# Mutating a minibinder against SecB

The target is the preprotein translocase subunit SecB from Paenibacillus.

Target sequence: MLAQIQLTNYYISRINFKYTPESVEVDEKSLKIAHDIEFLENNLVKVIVKCSVGDETGLLLNVILVGEFKITRGNDADEEEIQELCENNTLAILFPYLRSAISDISLKANTQPIILPTINIYALIEDQKKAKKLEEELKQ

Starting binder sequence: SSYELGEYRLDDLRELLSAARNGYMTPEVGQRFLNPHEAYLRELRAEYGDDPEFAELIDEFEEVVDEFRAAIEEAQS

In silico complex, binder last:
């Protein structure tokens, strides 16, 4: 084992919630999840997860979840290995909390519960990797 | 339904347990994740403890909470 990541802290930095009951038809809500990984000094990593549910016509919930990780490196760990470890694992570690936070907010607001579906997080991560790789190739 | 929410919360706890066992969180973060699930389990027992439809769900939830607590204790040693 040349490297390990460890979640050391997390918090929600932003909640935007808007509900207009008279204009809402109950439909399958649009769900968007994206994340960015910031590599910091001293083997620290900050992961920013942005989640949007719904739209402005009825119910809108935006949540920004921040996870703070530390990297423990062996002498042989390389930067590509560290990047892959972070890209492959951080969203999956944070997602159960994100899912719980979304349902808690909707339950507290006395709206219909918003329960995020079981998502194949690894497939989502792979799709994001492919999109980033294509974007980089087009810039060359 | 309340049963479906319980299954959803249990699935979340199982995923967090897996992360804890693989060393992906500090014991302190693990305890912060566990605390609201323990609170939820207490509420589930209080409301549905006498409901036979919830008996298996409650038993499974208890087992996973116990396993998570053990994983946190192991990580602290």

All structures here are computed, so every effect on binding is a prediction rather than a measurement.

## Variant 1: p.Phe33Asn

Against the starting design, which serves as the first reference, p.Phe33Asn gives a large predicted loss. Phe33, in binder helix 2, rests against target Leu7, Tyr10 and Tyr97. With asparagine, the binder cannot be placed reliably on SecB. A small polar amide is probably a poor substitute for a ring among these hydrophobic side chains.

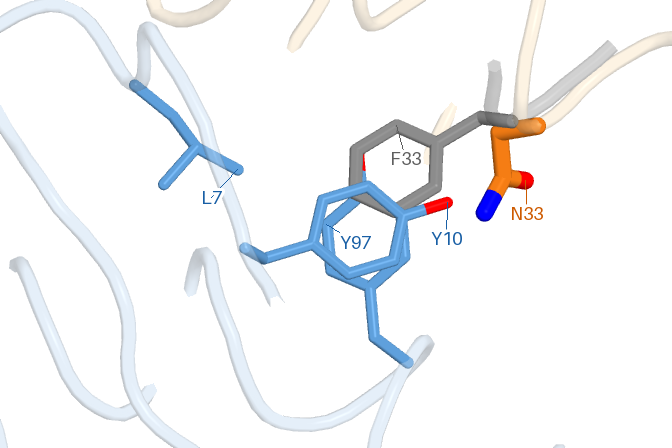
Binder p.Phe33Asn, with the old side chain in gray, the new one in orange, and target Leu7, Tyr10 and Tyr97 in blue. Each close-up shows one of several predicted models, with close polar atoms joined by dashes; the discussion ignores those that don't recur across predictions.

## Variant 2: p.Val29Leu

The mutation p.Val29Leu is predicted to be severely damaging. Val29, also in binder helix 2, fits against target Leu7, Thr8 and Tyr10. Leucine is still hydrophobic but is longer and branches farther out, so shape may be the difficulty. The modeled complex is too uncertain to confirm this.

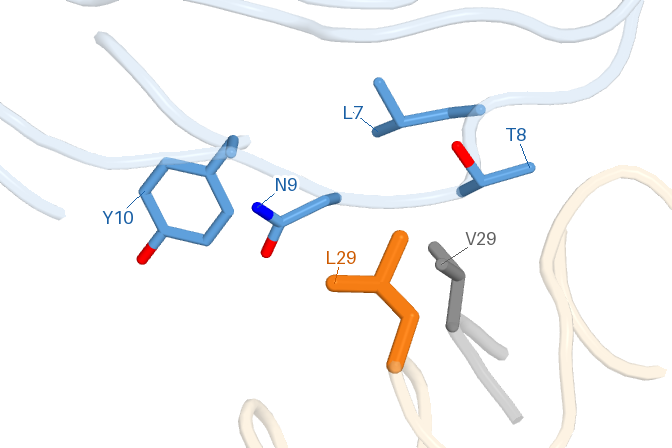
Binder p.Val29Leu beside target Leu7, Thr8, Asn9 and Tyr10.

## Variant 3: p.Arg32Asn

A predicted loss follows from p.Arg32Asn. In binder helix 2, Arg32 lies along target Tyr10 and hydrogen-bonds to its backbone and to target Asn9. Asparagine retains contact with Tyr10, including a backbone hydrogen bond, but gives up Asn9, presumably because it lacks arginine's reach.

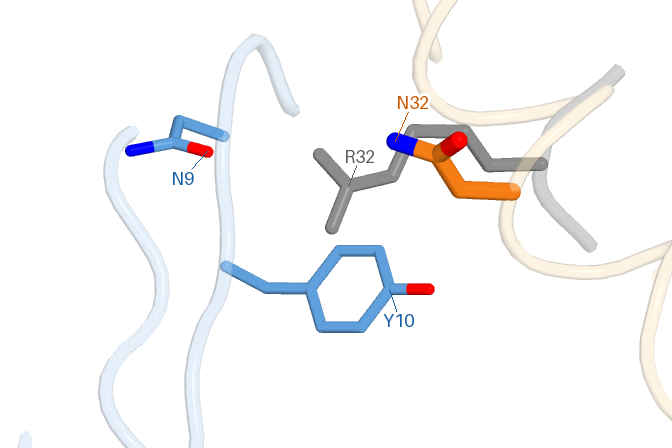
Binder p.Arg32Asn with target Asn9 and Tyr10.

## Variant 4: p.Tyr8Arg

In helix 1, p.Tyr8Arg is predicted to be advantageous, and this variant becomes the reference. Tyrosine contacts target Arg99 and Ile115, whereas arginine keeps only Ile115. Nearby, however, binder Leu5 now meets Ile115, binder Asp12 hydrogen-bonds to target Ser100, and binder Glu15 forms a salt bridge with Arg99. Exchanging a rigid ring for a flexible chain may let the whole helix settle more favorably.

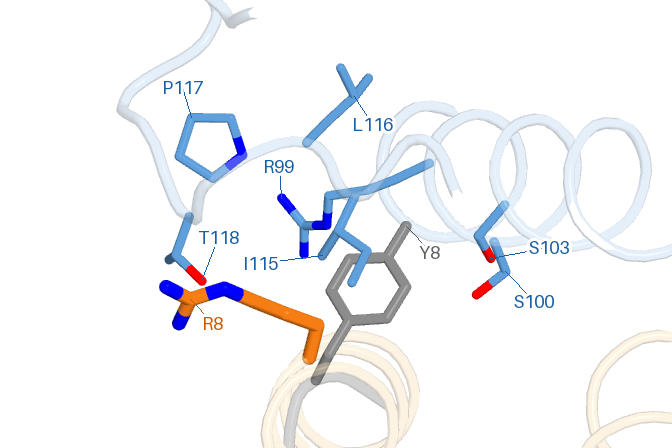
Binder p.Tyr8Arg amid target residues including Arg99, Ser100, Ile115 and Thr118.

## Variant 5: p.Arg9Gln

Introducing p.Arg9Gln brings a predicted loss. Arg9, in binder helix 1, hydrogen-bonds to target Ser103 and forms a salt bridge with target Asp104. Glutamine instead hydrogen-bonds to target Ser100 and Asp104. Binder Arg8 also gains a bond to target Thr118, and binder Asp12 shifts its bond to the Ser100 backbone. These hydrogen bonds apparently do not make up for the missing charge pair.

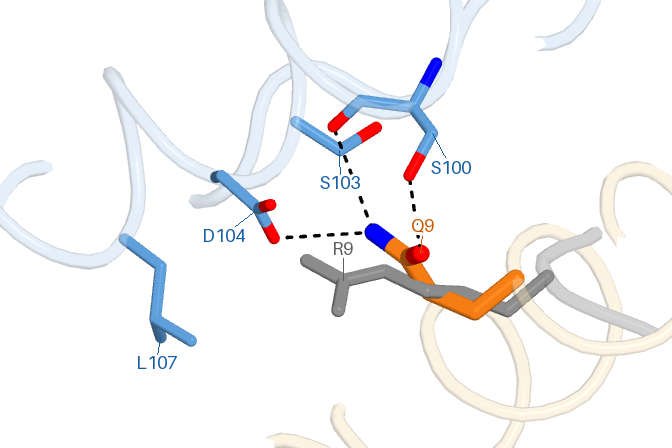
Binder p.Arg9Gln near target Ser100, Ser103, Asp104 and Leu107.

## Variant 6: p.Tyr24Asn and p.Pro36His

Together, p.Tyr24Asn and p.Pro36His yield a predicted gain, and both enter the reference. Binder loop residue Tyr24 touches target Gln4, Ile5 and Ile93 and pairs backbone to backbone with target Leu7. Asparagine preserves that pairing and the Ile93 contact, trading the other packing for a hydrogen bond to the Ile5 backbone.

In binder helix 2, Pro36 has no persistent target contact, while histidine grazes target Ser100 and Asp104. Binder Asp12 loses its bond to Ser100, and binder Glu15 its salt bridge to target Arg99. Either the new loop bond or the removal of a helix-straining proline could outweigh these costs, but the pair does not separate them.

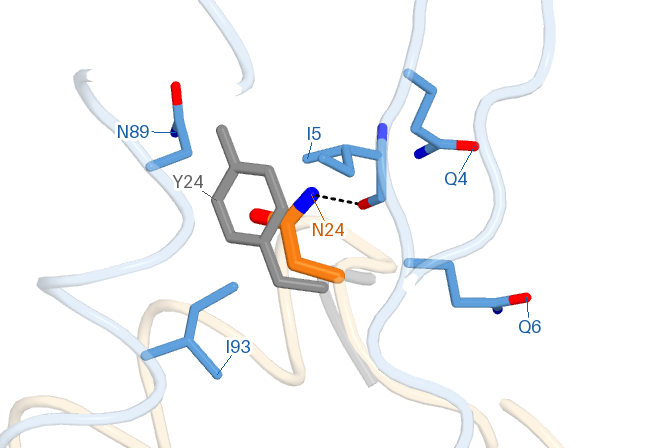
Binder p.Tyr24Asn with target Gln4, Ile5, Gln6, Asn89 and Ile93.

## Variant 7: p.Glu73Ala

The mutation p.Glu73Ala is predicted to be tolerated, with essentially no change, and is not carried forward. Neither side chain at this helix 3 position makes lasting contact with SecB, which probably explains why removing the charge matters so little.

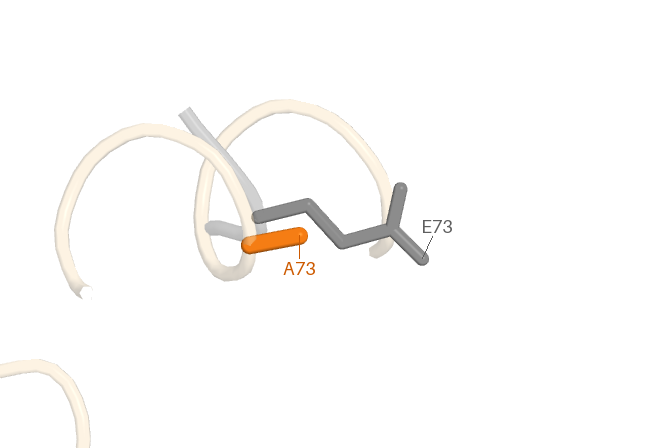
Binder p.Glu73Ala, with no target residue near enough to draw.

## Variant 8: p.Glu4Arg and p.Glu15Asp

Combining p.Glu4Arg with p.Glu15Asp is predicted to be damaging. In binder helix 1, Glu4 leans on target Ile115 and Glu15 on target Pro96, but each replacement only brushes its partner. Charged side chains also pack through their methylene groups, and aspartate has one fewer than glutamate. That shortening, the charge reversal at position 4, or both could be responsible.

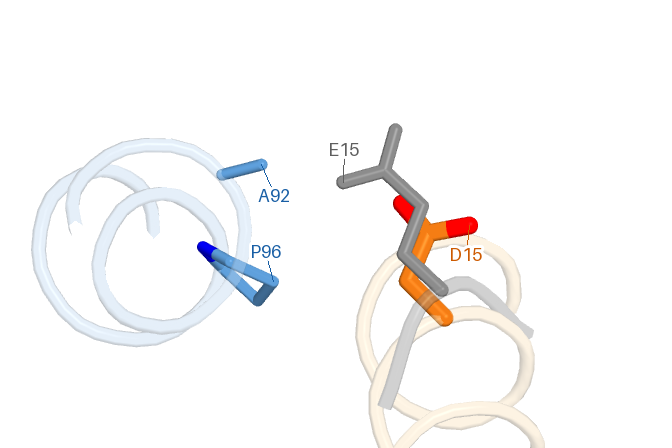
Binder p.Glu15Asp beside target Ala92 and Pro96.

## Variant 9: p.Met25Phe and p.Phe33Asn

The pair p.Met25Phe and p.Phe33Asn produces a predicted loss. Binder loop residue Met25 only skims target Gln6 and Leu7, while phenylalanine sits against Leu7 and makes a backbone hydrogen bond to Gln6. Binder Asn33 touches and hydrogen-bonds to target Tyr97 but lacks the old ring's contacts with target Leu7 and Tyr10. Binder Arg9 also loses its bond to target Ser103.

Variant 1 makes p.Phe33Asn the likelier cause. The loss is milder here, but the reference has changed too, so this does not establish a rescue by p.Met25Phe.

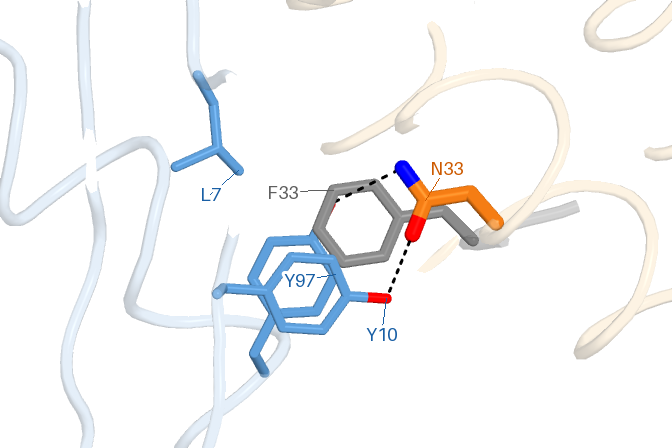
Binder p.Phe33Asn among target Leu7, Tyr10 and Tyr97.

## Variant 10: p.Asp12Glu

With p.Asp12Glu, the predicted loss is large. Asp12, in binder helix 1, contacts target Pro96 and Arg99 and forms a salt bridge with the latter. Glutamate lies against target Pro96, Tyr97 and Ser100, hydrogen-bonding to Ser100 and abandoning the bridge. Binder Glu15 pairs with Arg99 instead, binder Leu5 moves from target Ile115 to Leu107, and binder Arg9 loses its bond to target Ser103. Although charge is conserved, the extra methylene seems to disturb the fit along the helix.

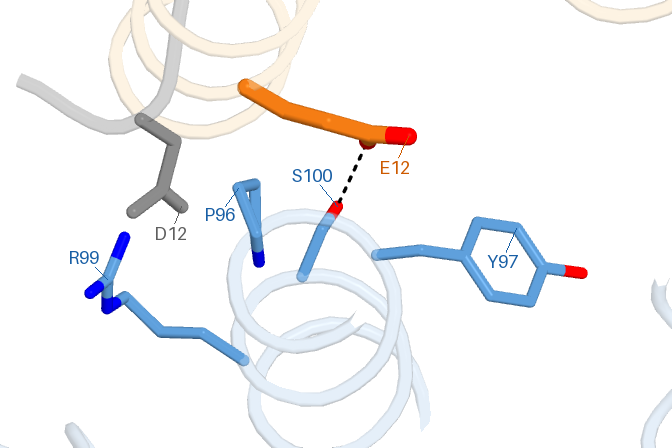
Binder p.Asp12Glu with target Pro96, Tyr97, Arg99 and Ser100.

## Variant 11: p.Arg8Trp

The mutation p.Arg8Trp is predicted to be strongly damaging. In the current reference, binder Arg8 lies against target Arg99 and Ile115, whereas tryptophan meets target Ile115 and Thr118. This exchange alone hardly explains so large an effect, though it agrees with variant 4 in suggesting that a flexible, charged chain suits the site better than a ring.

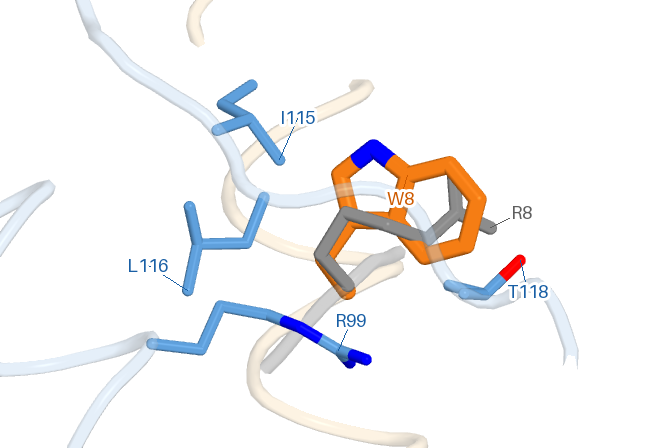
Binder p.Arg8Trp near target Arg99, Ile115, Leu116 and Thr118.

## Variant 12: p.His37Phe

A predicted gain accompanies p.His37Phe, which joins the reference. His37, in binder helix 2, has no stable partner on SecB, but phenylalanine reaches target Ser100. Binder His36 also comes against target Tyr97, and binder Glu15 recovers its salt bridge with target Arg99. The more hydrophobic ring plausibly fills space at the interface and helps seat its neighbors.

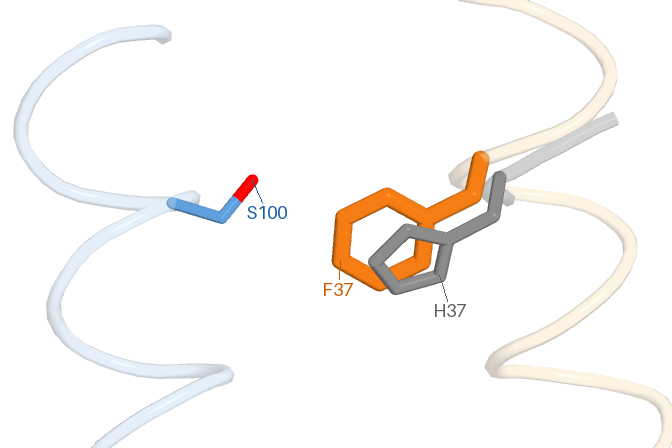
Binder p.His37Phe beside target Ser100.

## Variant 13: p.Leu16Met

In helix 1, p.Leu16Met results in a predicted loss. Leucine contacts target Pro96, and methionine extends to target Tyr97 as well. However, binder His36 loses its own contact with Tyr97, and binder Arg8 approaches the like charge of target Arg99. The longer side chain may gain its contact at the expense of the surrounding interface.

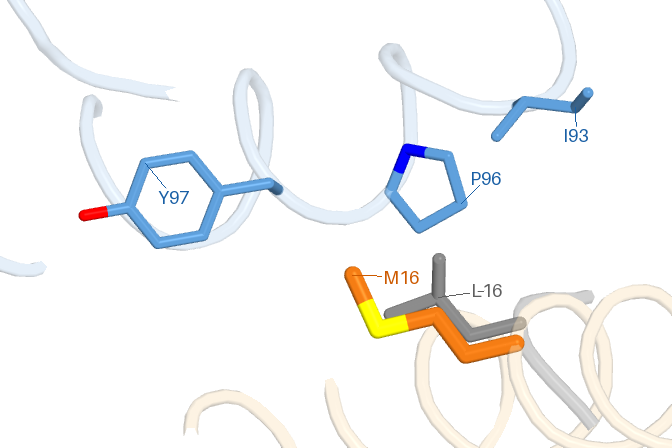
Binder p.Leu16Met with target Ile93, Pro96 and Tyr97.

## Variant 14: p.Arg8Phe

For p.Arg8Phe, the outcome is a large predicted loss. Binder Arg8 now contacts target Ile115 and Pro117 and hydrogen-bonds to the backbone of target Leu116. A phenylalanine side chain cannot form that bond, and it makes only glancing contact with target Arg99.

The binder also shifts. Its Leu16 and Ala19 meet target Ile93, but its Arg9 loses the bond to target Ser103, and its Asp12 and Glu15 lose packing against target Arg99 and Pro96, respectively. Tyrosine, tryptophan and phenylalanine all trail arginine here, suggesting that a bulky ring hinders the seating of helix 1.

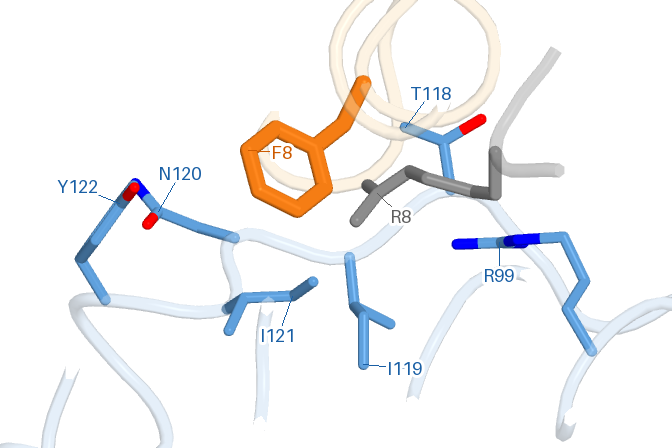
Binder p.Arg8Phe, with the old binder overlaid on the new pose, near target Arg99 and Thr118 through Tyr122.

## Variant 15: p.Leu5Ala and p.Asp59Ala

The combination of p.Leu5Ala and p.Asp59Ala is predicted to be advantageous, and both are kept. In binder helix 1, Leu5 contacts target Ile115, while alanine touches target Pro113 as well. Binder Arg9 gains packing and a hydrogen bond with target Ser100, and binder Asp12 bonds to that serine's backbone. A smaller side chain may allow the helix to approach more closely. Position 59, in binder helix 3, has no sustained target contact before or after, but an indirect contribution cannot be excluded.

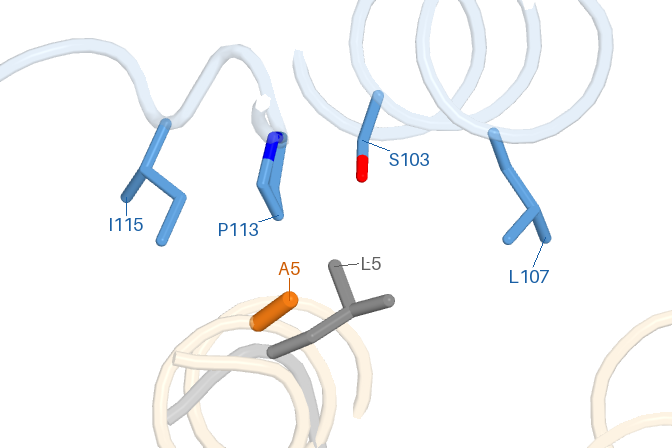
Binder p.Leu5Ala among target Ser103, Leu107, Pro113 and Ile115.

## Variant 16: p.His36Arg and p.Glu43Arg

Pairing p.His36Arg with p.Glu43Arg in helix 2 is predicted to be highly damaging. Binder His36 contacts target Tyr97 and Ser100 and hydrogen-bonds to the serine. Arginine keeps Tyr97 but exchanges Ser100 for a salt bridge with target Asp104. Binder Glu43 lightly touches target Leu107 and Lys108, and its replacement grazes only Leu107.

Meanwhile, binder Arg9 loses its bond to target Ser103, and binder Asp12 loses its packing with target Arg99 and its bond to the Ser100 backbone. Arg36 may compete with Arg9 around Asp104, or Arg43 may be unfavorable near Lys108. Neither mutation is tested alone.

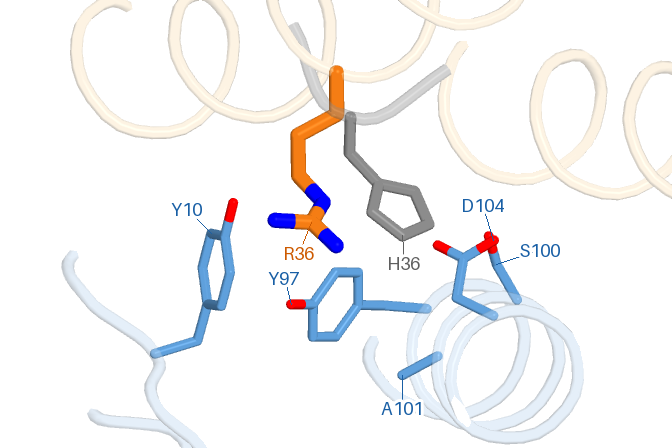
Binder p.His36Arg with target Tyr10, Tyr97, Ser100, Ala101 and Asp104.

## The final design

Variant 15 is the best overall, with a confidently modeled interface and a large predicted gain over the start. It carries p.Leu5Ala, p.Tyr8Arg, p.Tyr24Asn, p.Pro36His, p.His37Phe and p.Asp59Ala.

Final binder sequence: SSYEAGERRLDDLRELLSAARNGNMTPEVGQRFLNHFEAYLRELRAEYGDDPEFAELIAEFEEVVDEFRAAIEEAQS

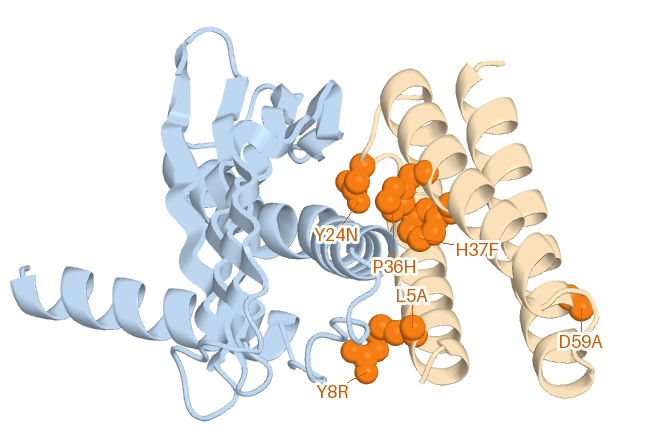
The final complex, with the target in pale blue, the binder in pale orange, and side chains that differ from the start as orange spheres.

## What SecB wants from a binder

Along the target strand from Gln4 to Tyr10, the predictions favor a binder loop whose residues 24 and 26 pair with the backbone of target Leu7. In helix 2, they favor compact Val29, long, hydrogen-bonding Arg32 and aromatic Phe33, which spans the strand and target Tyr97.

Against the target helix, they favor complementary charges of suitable length: binder Arg9 for target Asp104, and binder Asp12 and Glu15 for target Arg99. Hydrophobic Leu16 and Phe37 of the binder cover target Pro96 and Ser100, and flexible Arg8 lies beside target Ile115. Binder Ala5, Asn24 and His36 belong to the favored design, although each arrives with a second mutation.

The predictions argue against aromatic rings at binder position 8, neutral amides at 9, 32 or 33, and arginines at 36 and 43 together. They also disfavor lengthening the side chains at 12, 16 and 29, even when charge or hydrophobic character is preserved.